Engineer: The binder covers a strand of the target and the helical and loop surface around it. The target is a bacterial nucleotidyl transferase of the AbiEii/AbiGii toxin family.

Its sequence is: MPDVRSAWPSATPERPAVPRRTMPGVRIDDVLAVLSALEREGVDYAVIGAMAMAAHGLDRATRDLDLFVRPSEENVARLRRALRFVFDDAAIDEITAGDLGGDYPAIRYGPPEVDFTIDLVSRLGDAFTIDDLHIVETHAGSTTIRVASPATLYRMKRDTVRGRDRDDAARLRDAFDIEE

The starting 74-residue minibinder is: MSPEEREEAKREIYKIILRLFGDGRGMVFFTPDGYIVDGWLYDKELGELVYKMARAKTLRELLEKARELERENQ

A model of the two together, with the target as the first chain:
């Protein structure tokens, strides 16, 4: 069993706040546009992190759309097409399977004109991949989307040093009666 | 840069991030305006993690700045 607790994002303190204009927070419609495009292109993905928590009714403010993805050439090409459908941004073309399939399995994309980043993760620790996630389909508006199950989210969060991840794990355990 | 040179530069940047920040404390950002590498480093004198960041318009420049961050941490 890979030790996912030591690899991501358990030891990372919060980033310093960046100055912001007085803009609205994350808009659900902008998030749903990305997820709808992922579904349309047949991207192999699951929503994880705080937005997955929210999909299960455990809301927490976030500016990150965290996506667990398969790092294959075919899947990353589908991912780029989905992102290009939503965003007019040549930086999307920089995203390759090599960025996700190597020794450092995560990158961040900062799209134009929205108030969130898209965090792409292909592996936790040495061997925990998308095939190890229990993925459920859920409704977000009129879109069916793929989300990591509460038990999967719990496994990702439970033994981290970050207080927020420990709080999230406790909420998941209590709300869904998760054993362990 | 050729596609091959671009991928090699990225691999070198990721190796630096892994050495400097370890697993999960560093990141490369792709944005419309260029690239960012950032993360949290343990500072022995302060006894705490401190935030470090570098911005660049090209991968070549980002690689050089990542190398500089690594040298400064030594």
């Amino acid at each position: 069993m890979p030790d996912v607790r030591s690899a991501w994002p358990s030891a990372t303190p919060e980033r310093p706040a960046v100055p912001r204009r007085t803009m609205p927070g994350v808009r659900i419609d902008d998030v749903l546009a990305v997820l709808s495009a992922l579904e349309r292109e047949g991207v192999d993905y699951a929503v994880i992190g705080a937005m997955a928590m929210a999909a299960h009714g455990l809301d927490r403010a976030t500016r990150d759309l965290d996506l667990f993805v398969r790092p294959s050439e075919e899947n990353v090409a589908r991912l780029r097409r989905a992102l290009r459908f939503v965003f007019d941004d040549a930086a999307i073309d920089e995203i390759t399977a090599g960025d996700l399939g190597g020794d450092y399995p995560a990158i961040r994309y900062g799209p134009p004109e929205v108030d969130f980043t898209i965090d792409l993760v292909s592996r936790l620790g040495d061997a925990f991949t998308i095939d190890d996630l229990h993925i459920v389909e859920t409704h977000a508006g009129s879109t069916t989307i793929r989300v990591a199950s509460p038990a999967t989210l719990y496994r990702m969060k439970r033994d981290t040093v970050r207080g927020r991840d420990r709080d999230d794990a406790a909420r998941l355990r209590d709300a869904f009666d998760i054993e362990e | 840069m050729s596609p091959e040179e671009r991928e090699e530069a990225k691999r070198e940047i990721y190796k630096i991030i892994l050495r400097l920040f370890g697993d999960g404390r560093g990141m490369v950002f792709f944005t419309p305006d260029g690239y960012i590498v950032d993360g949290w480093l343990y500072d022995k004198e302060l006894g705490e993690l401190v935030y470090k960041m570098a911005r660049a318009k090209t991968l070549r420049e980002l690689l050089e700045k990542a190398r500089e961050l690594e040298r400064e941490n030594q």

Analyst: Structures and binding changes here are all computed, not measured in a lab. Each step mutates the binder and is compared with the reference, the best design so far.

Engineer: Binder Tyr14 hydrogen-bonds to target Asp99 and rests on target Tyr104 and Ile107. Binder Gly26 bonds through its backbone to that tyrosine, and binder Pro32 meets target Asp89 and Pro112. What would you expect from Tyr14Gln+Gly26Ala+Pro32Gln?

Analyst: Expect much weaker binding. The binder shifts, its Gln14 loses target Ile107, and its Gln32 loses target Asp89. Reduced packing may matter, but no mutation is isolated.

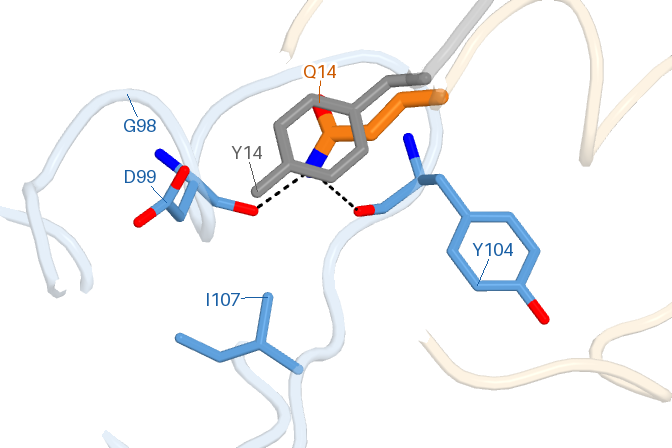
Tyr14Gln, with the old side chain gray, the new one orange, and target residues including Asp99, Tyr104 and Ile107 blue. These views use one predicted model apiece and draw its polar contacts as dashes; the discussion ignores those that don't recur across predictions.

Engineer: Met27, on the binder's first strand, lies against target Ala106, Ile107 and Arg108. Does Met27Leu help or hurt?

Analyst: It hurts badly in the prediction. Leucine touches the same residues, so the contacts don't explain the drop.

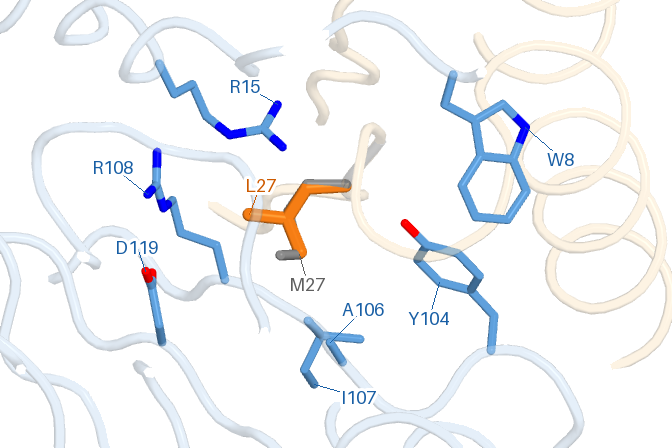
Met27Leu beside target Ala106, Ile107 and Arg108.

Engineer: Binder Asp38 pairs with target Arg15, binder Trp40 covers target Pro13 through Pro16, and binder Tyr51 touches target Pro16. Is Asp38Trp+Trp40Lys+Tyr51Met worse than the reference?

Analyst: Yes, predicted to be far worse, with no reliable placement. Losing a salt bridge and aromatic packing together is a plausible cause.

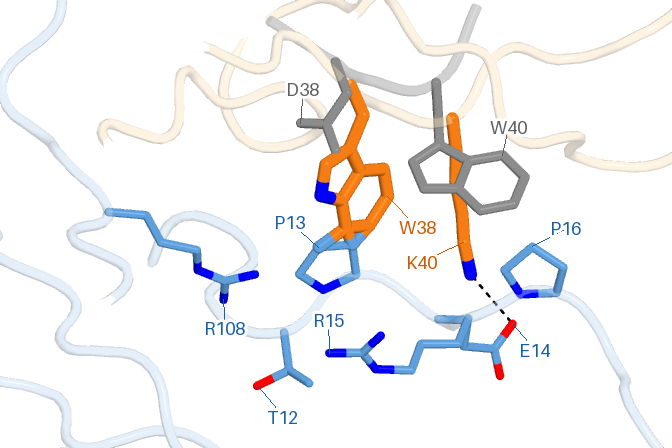
Trp40Lys and Asp38Trp near target Pro13, Arg15 and Pro16.

Engineer: What about Gly26Phe alone, where the binder's backbone bonds to target Tyr104?

Analyst: Expect much weaker binding and an uncertain complex. A rigid ring may not fit there.

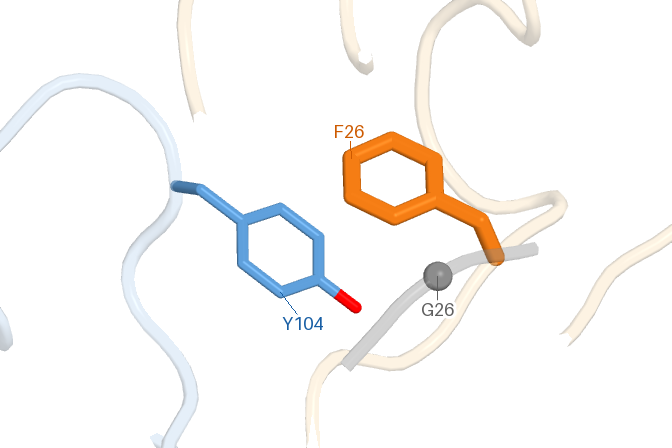
Gly26Phe beside target Tyr104.

Engineer: In the binder's loops, Gly24 grazes target Pro9, Thr12 and Tyr104, while Pro32 meets target Asp89 and Pro112. Does Gly24Ile+Pro32Ile help or hurt?

Analyst: It is predicted to hurt greatly, leaving no dependable arrangement. Glycine and proline often shape turns, so isoleucine could distort either loop.

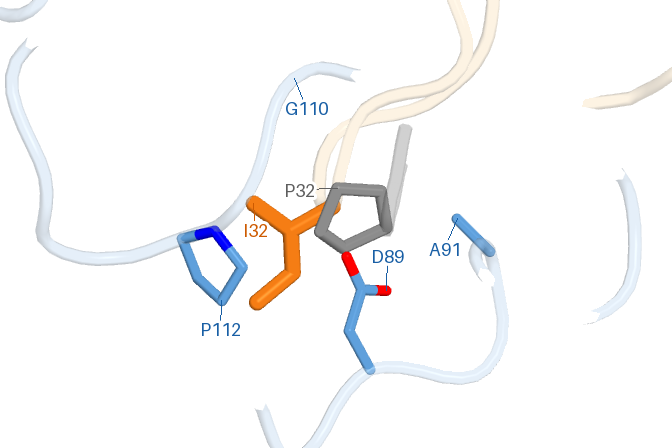
Pro32Ile near target Asp89 and Pro112.

Engineer: Arg6, on the binder's first helix, forms a salt bridge with target Glu94. Is Arg6Lys worse?

Analyst: No, it's predicted to bind better and becomes the reference. Lysine keeps the bridge and also nestles against the glutamate, suggesting the shorter side chain suits the spacing.

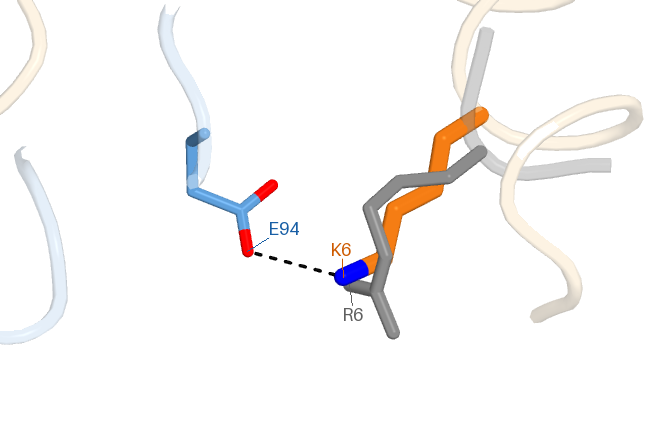
Arg6Lys beside target Glu94.

Engineer: Binder Phe30 touches target Glu94 and Ile107, and its backbone pairs with target Arg108 and Gly110. What would Phe30Tyr do?

Analyst: Expect far weaker binding. The pairing survives, and tyrosine adds contact with target Ile95 and a hydrogen bond to target Asp99. Burying the hydroxyl may cost more than that bond repays.

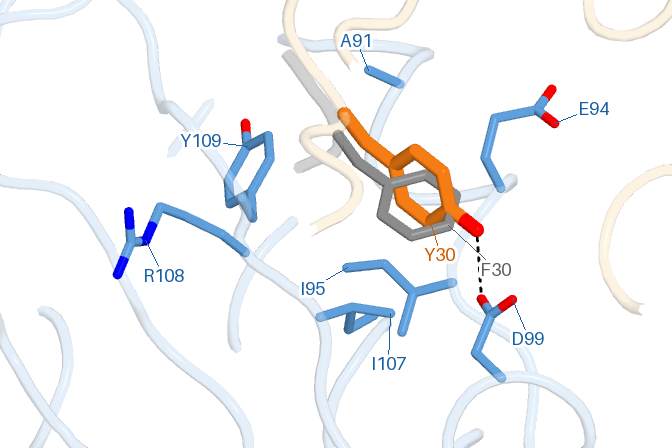
Phe30Tyr among target Glu94, Ile95, Asp99 and Ile107.

Engineer: Binder Tyr14 contacts target Asp99, Tyr104 and Ile107, while Tyr42, on the binder's second strand, has no lasting target contact. Does Tyr14Arg+Tyr42Pro help or hurt?

Analyst: It hurts severely as modelled, and the docking is unresolved. Either the lost ring at the interface or proline disrupting the strand could be responsible.

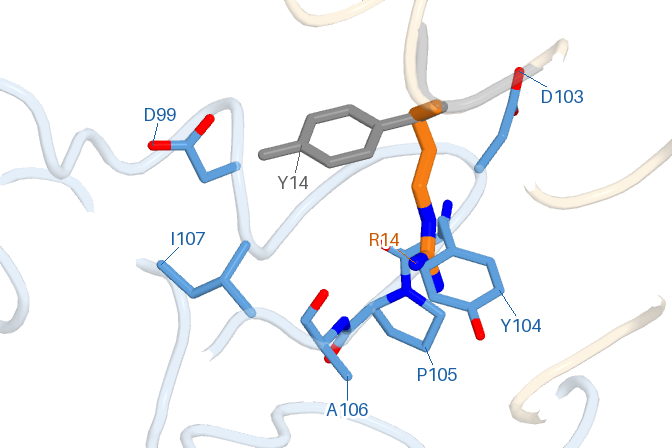
Tyr14Arg, overlaid on the reference pose, near target Asp99, Tyr104 and Ile107.

Engineer: Binder Phe30 pairs with the target strand, while binder Asp38 has no consistent partner in this reference. Is Phe30Pro+Asp38Val worse?

Analyst: Yes, far worse in the prediction, with no trustworthy placement. Proline lacks the amide hydrogen used in strand pairing, which makes it the likelier cause, though valine may contribute.

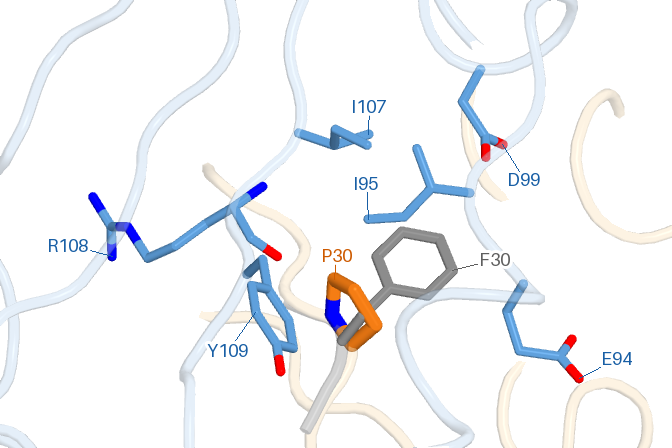
Phe30Pro, overlaid on the reference pose, near target Glu94, Ile107 and Arg108.

Engineer: Binder loop residue Thr31 only brushes target Ala91 and Gly110. What do you expect of Thr31Phe?

Analyst: Probably weaker binding. The ring reaches target Val18 and Gly110, but binder Phe29 loses target Tyr109, Gly110 and Thr117. The added bulk may displace its neighbour.

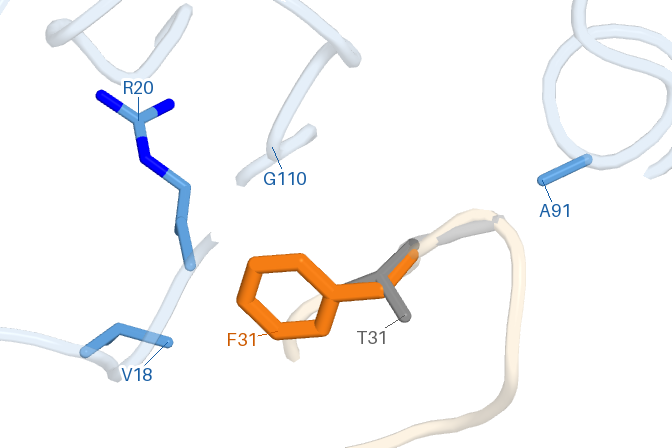
Thr31Phe near target Val18, Ala91 and Gly110.

Engineer: Leu49, on the binder's third strand, has no stable target contact in this reference. Does Leu49Met help or hurt?

Analyst: Neither, by prediction, so the reference stays. Methionine finds no regular partner either, which probably explains the indifference.

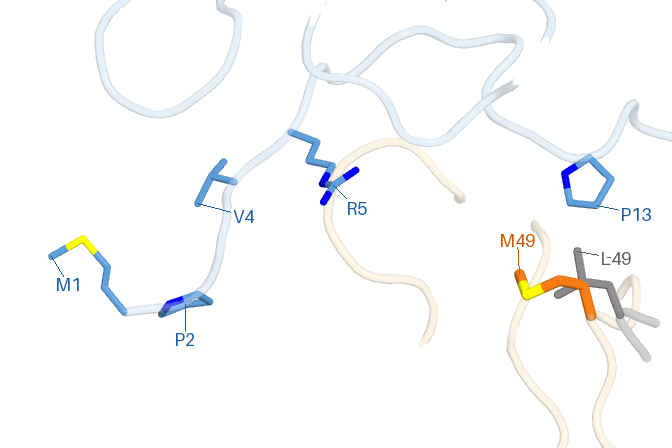
Leu49Met with target Pro2, Val4 and Pro13.

Engineer: Binder Gly26 bonds to target Tyr104, binder Phe29 lies across target Arg108, Tyr109, Gly110 and Thr117, and binder Met53 has no persistent contact. Is Gly26Met+Phe29Gln+Met53Tyr worse?

Analyst: No, it's predicted to be better, and all three carry forward. The binder shifts, its Met26 keeps the backbone bond, its Gln29 touches target Arg108 and Gly110, and its Asp38 gains a salt bridge with that arginine. More polar surroundings may suit the arginine, but no single mutation can take credit.

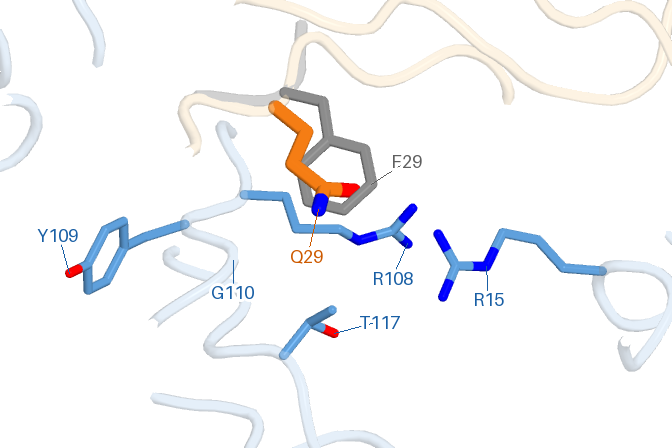
Phe29Gln near target Arg108, Gly110 and Thr117.

Engineer: Binder Tyr14 still sits among target Asp99, Tyr104 and Ile107. What would Tyr14Arg do by itself?

Analyst: Expect much weaker binding, with no settled position. Arginine could in principle pair with the aspartate, but this site seems to need the ring's packing too.

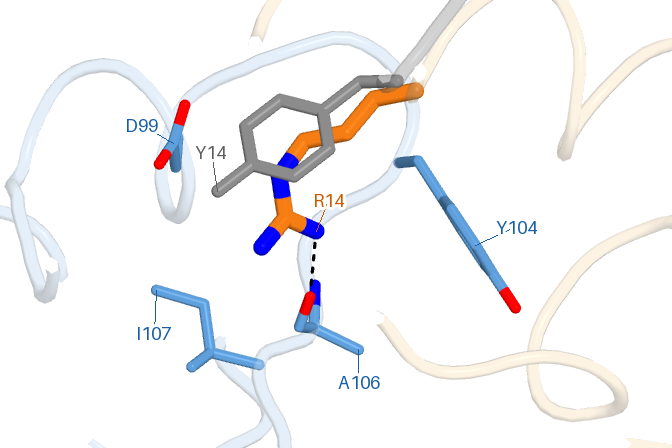
Tyr14Arg with target Asp99, Tyr104 and Ile107.

Engineer: Binder Met27 now touches target Trp8 as well as Ala106 through Arg108, and binder Tyr35 hydrogen-bonds to target Glu94. Does Met27Phe+Tyr35Arg help or hurt?

Analyst: It hurts predicted binding sharply, and the new contacts are uncertain. Phenylalanine may be too rigid, or arginine a poor substitute for tyrosine.

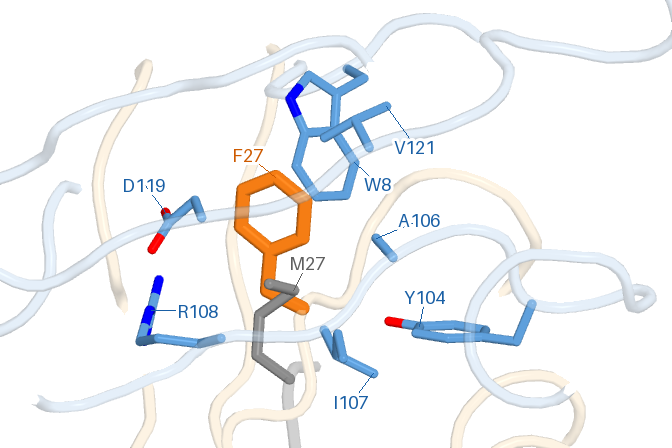
Met27Phe, overlaid on the reference pose, near target Trp8, Ala106 and Arg108.

Engineer: Starting from those same contacts, is Met27Trp+Tyr35Lys worse than the reference?

Analyst: Yes, far worse as computed, again without a reliable complex. Tryptophan may crowd the target strand, though its effect can't be separated from lysine's.

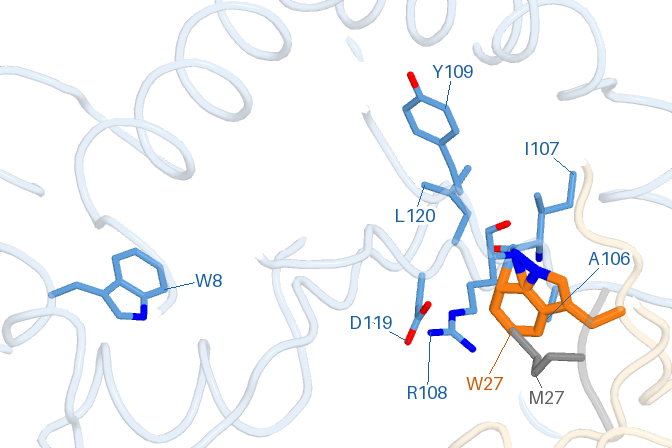
Met27Trp near target Trp8, Ala106 and Arg108.

Engineer: On the binder's first helix, Ile17 touches target Tyr104 and Phe21 touches target Val4. Leu59, on its second helix, has no regular contact. What would you expect from Ile17Ala+Phe21Val+Leu59Met?

Analyst: Expect weaker binding. Binder Ala17 still meets the tyrosine, but binder Val21 only skims target Pro2 and Asp3. Binder Glu7 also loses target Thr96, and binder Asp38 its bridge to target Arg15. Smaller side chains may seat the helix less firmly.

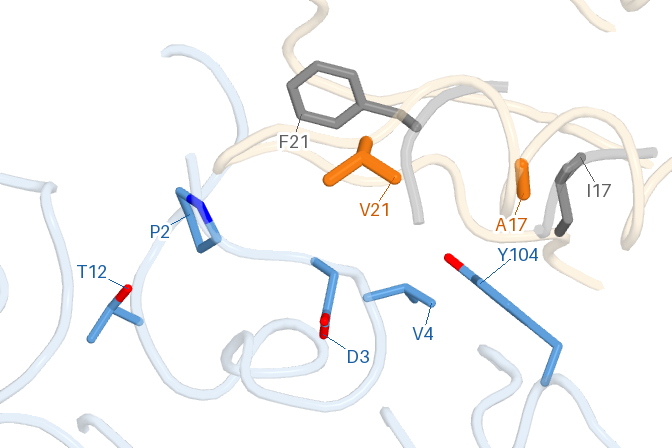
Phe21Val and Ile17Ala near target Val4 and Tyr104.

Engineer: Binder loop residue Asp23 has no firm target contact, and binder Met26 bonds through its backbone to target Tyr104. Does Asp23Glu+Met26Gly help or hurt?

Analyst: It helps in the prediction and becomes the reference. Binder Glu23 rests on target Pro105, forms a salt bridge with target Arg123 and bonds to the backbone of target Gly125. Binder Gly26 keeps its backbone bond, though binder Asp38 loses target Arg108. Glutamate's extra reach probably matters, but glycine may also help the loop settle.

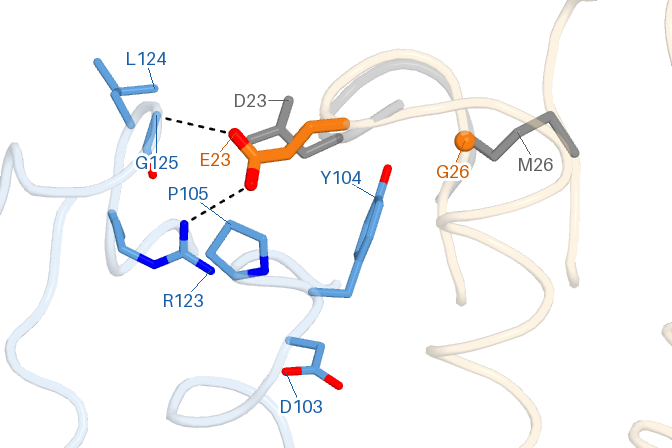
Asp23Glu and Met26Gly near target Tyr104, Pro105, Arg123 and Gly125.

Engineer: Which design is best overall?

Analyst: The one carrying Arg6Lys+Asp23Glu+Phe29Gln+Met53Tyr, predicted to bind far better than the start.

Its sequence is: MSPEEKEEAKREIYKIILRLFGEGRGMVQFTPDGYIVDGWLYDKELGELVYKYARAKTLRELLEKARELERENQ

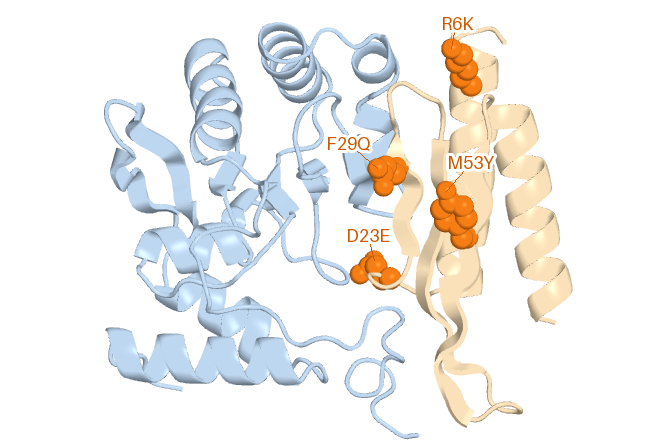
The whole final complex, with the target pale blue, the binder pale orange and side chains that differ from the start as orange spheres.

Engineer: What does this target want from a binder?

Analyst: The predictions favor a strand whose backbone, at binder Val28 and Phe30, pairs with target Arg108 and Gly110. Along it, they prefer flexible methionine at binder position 27 and phenylalanine at 30, where even close substitutes fare badly. On the binder's helix, they favor Tyr14, offering a ring and a hydroxyl, and Lys6 opposite target Glu94.

With less certainty, because these come from combined mutations, they favor binder Glu23 reaching target Arg123 and polar binder Gln29 beside target Arg108, along with keeping the binder's Phe21, Pro32, Tyr35 and Trp40. They argue against phenylalanine at binder positions 26 and 31, proline within the strands, and trading interface aromatics for positive charges, even beside the target's acidic residues.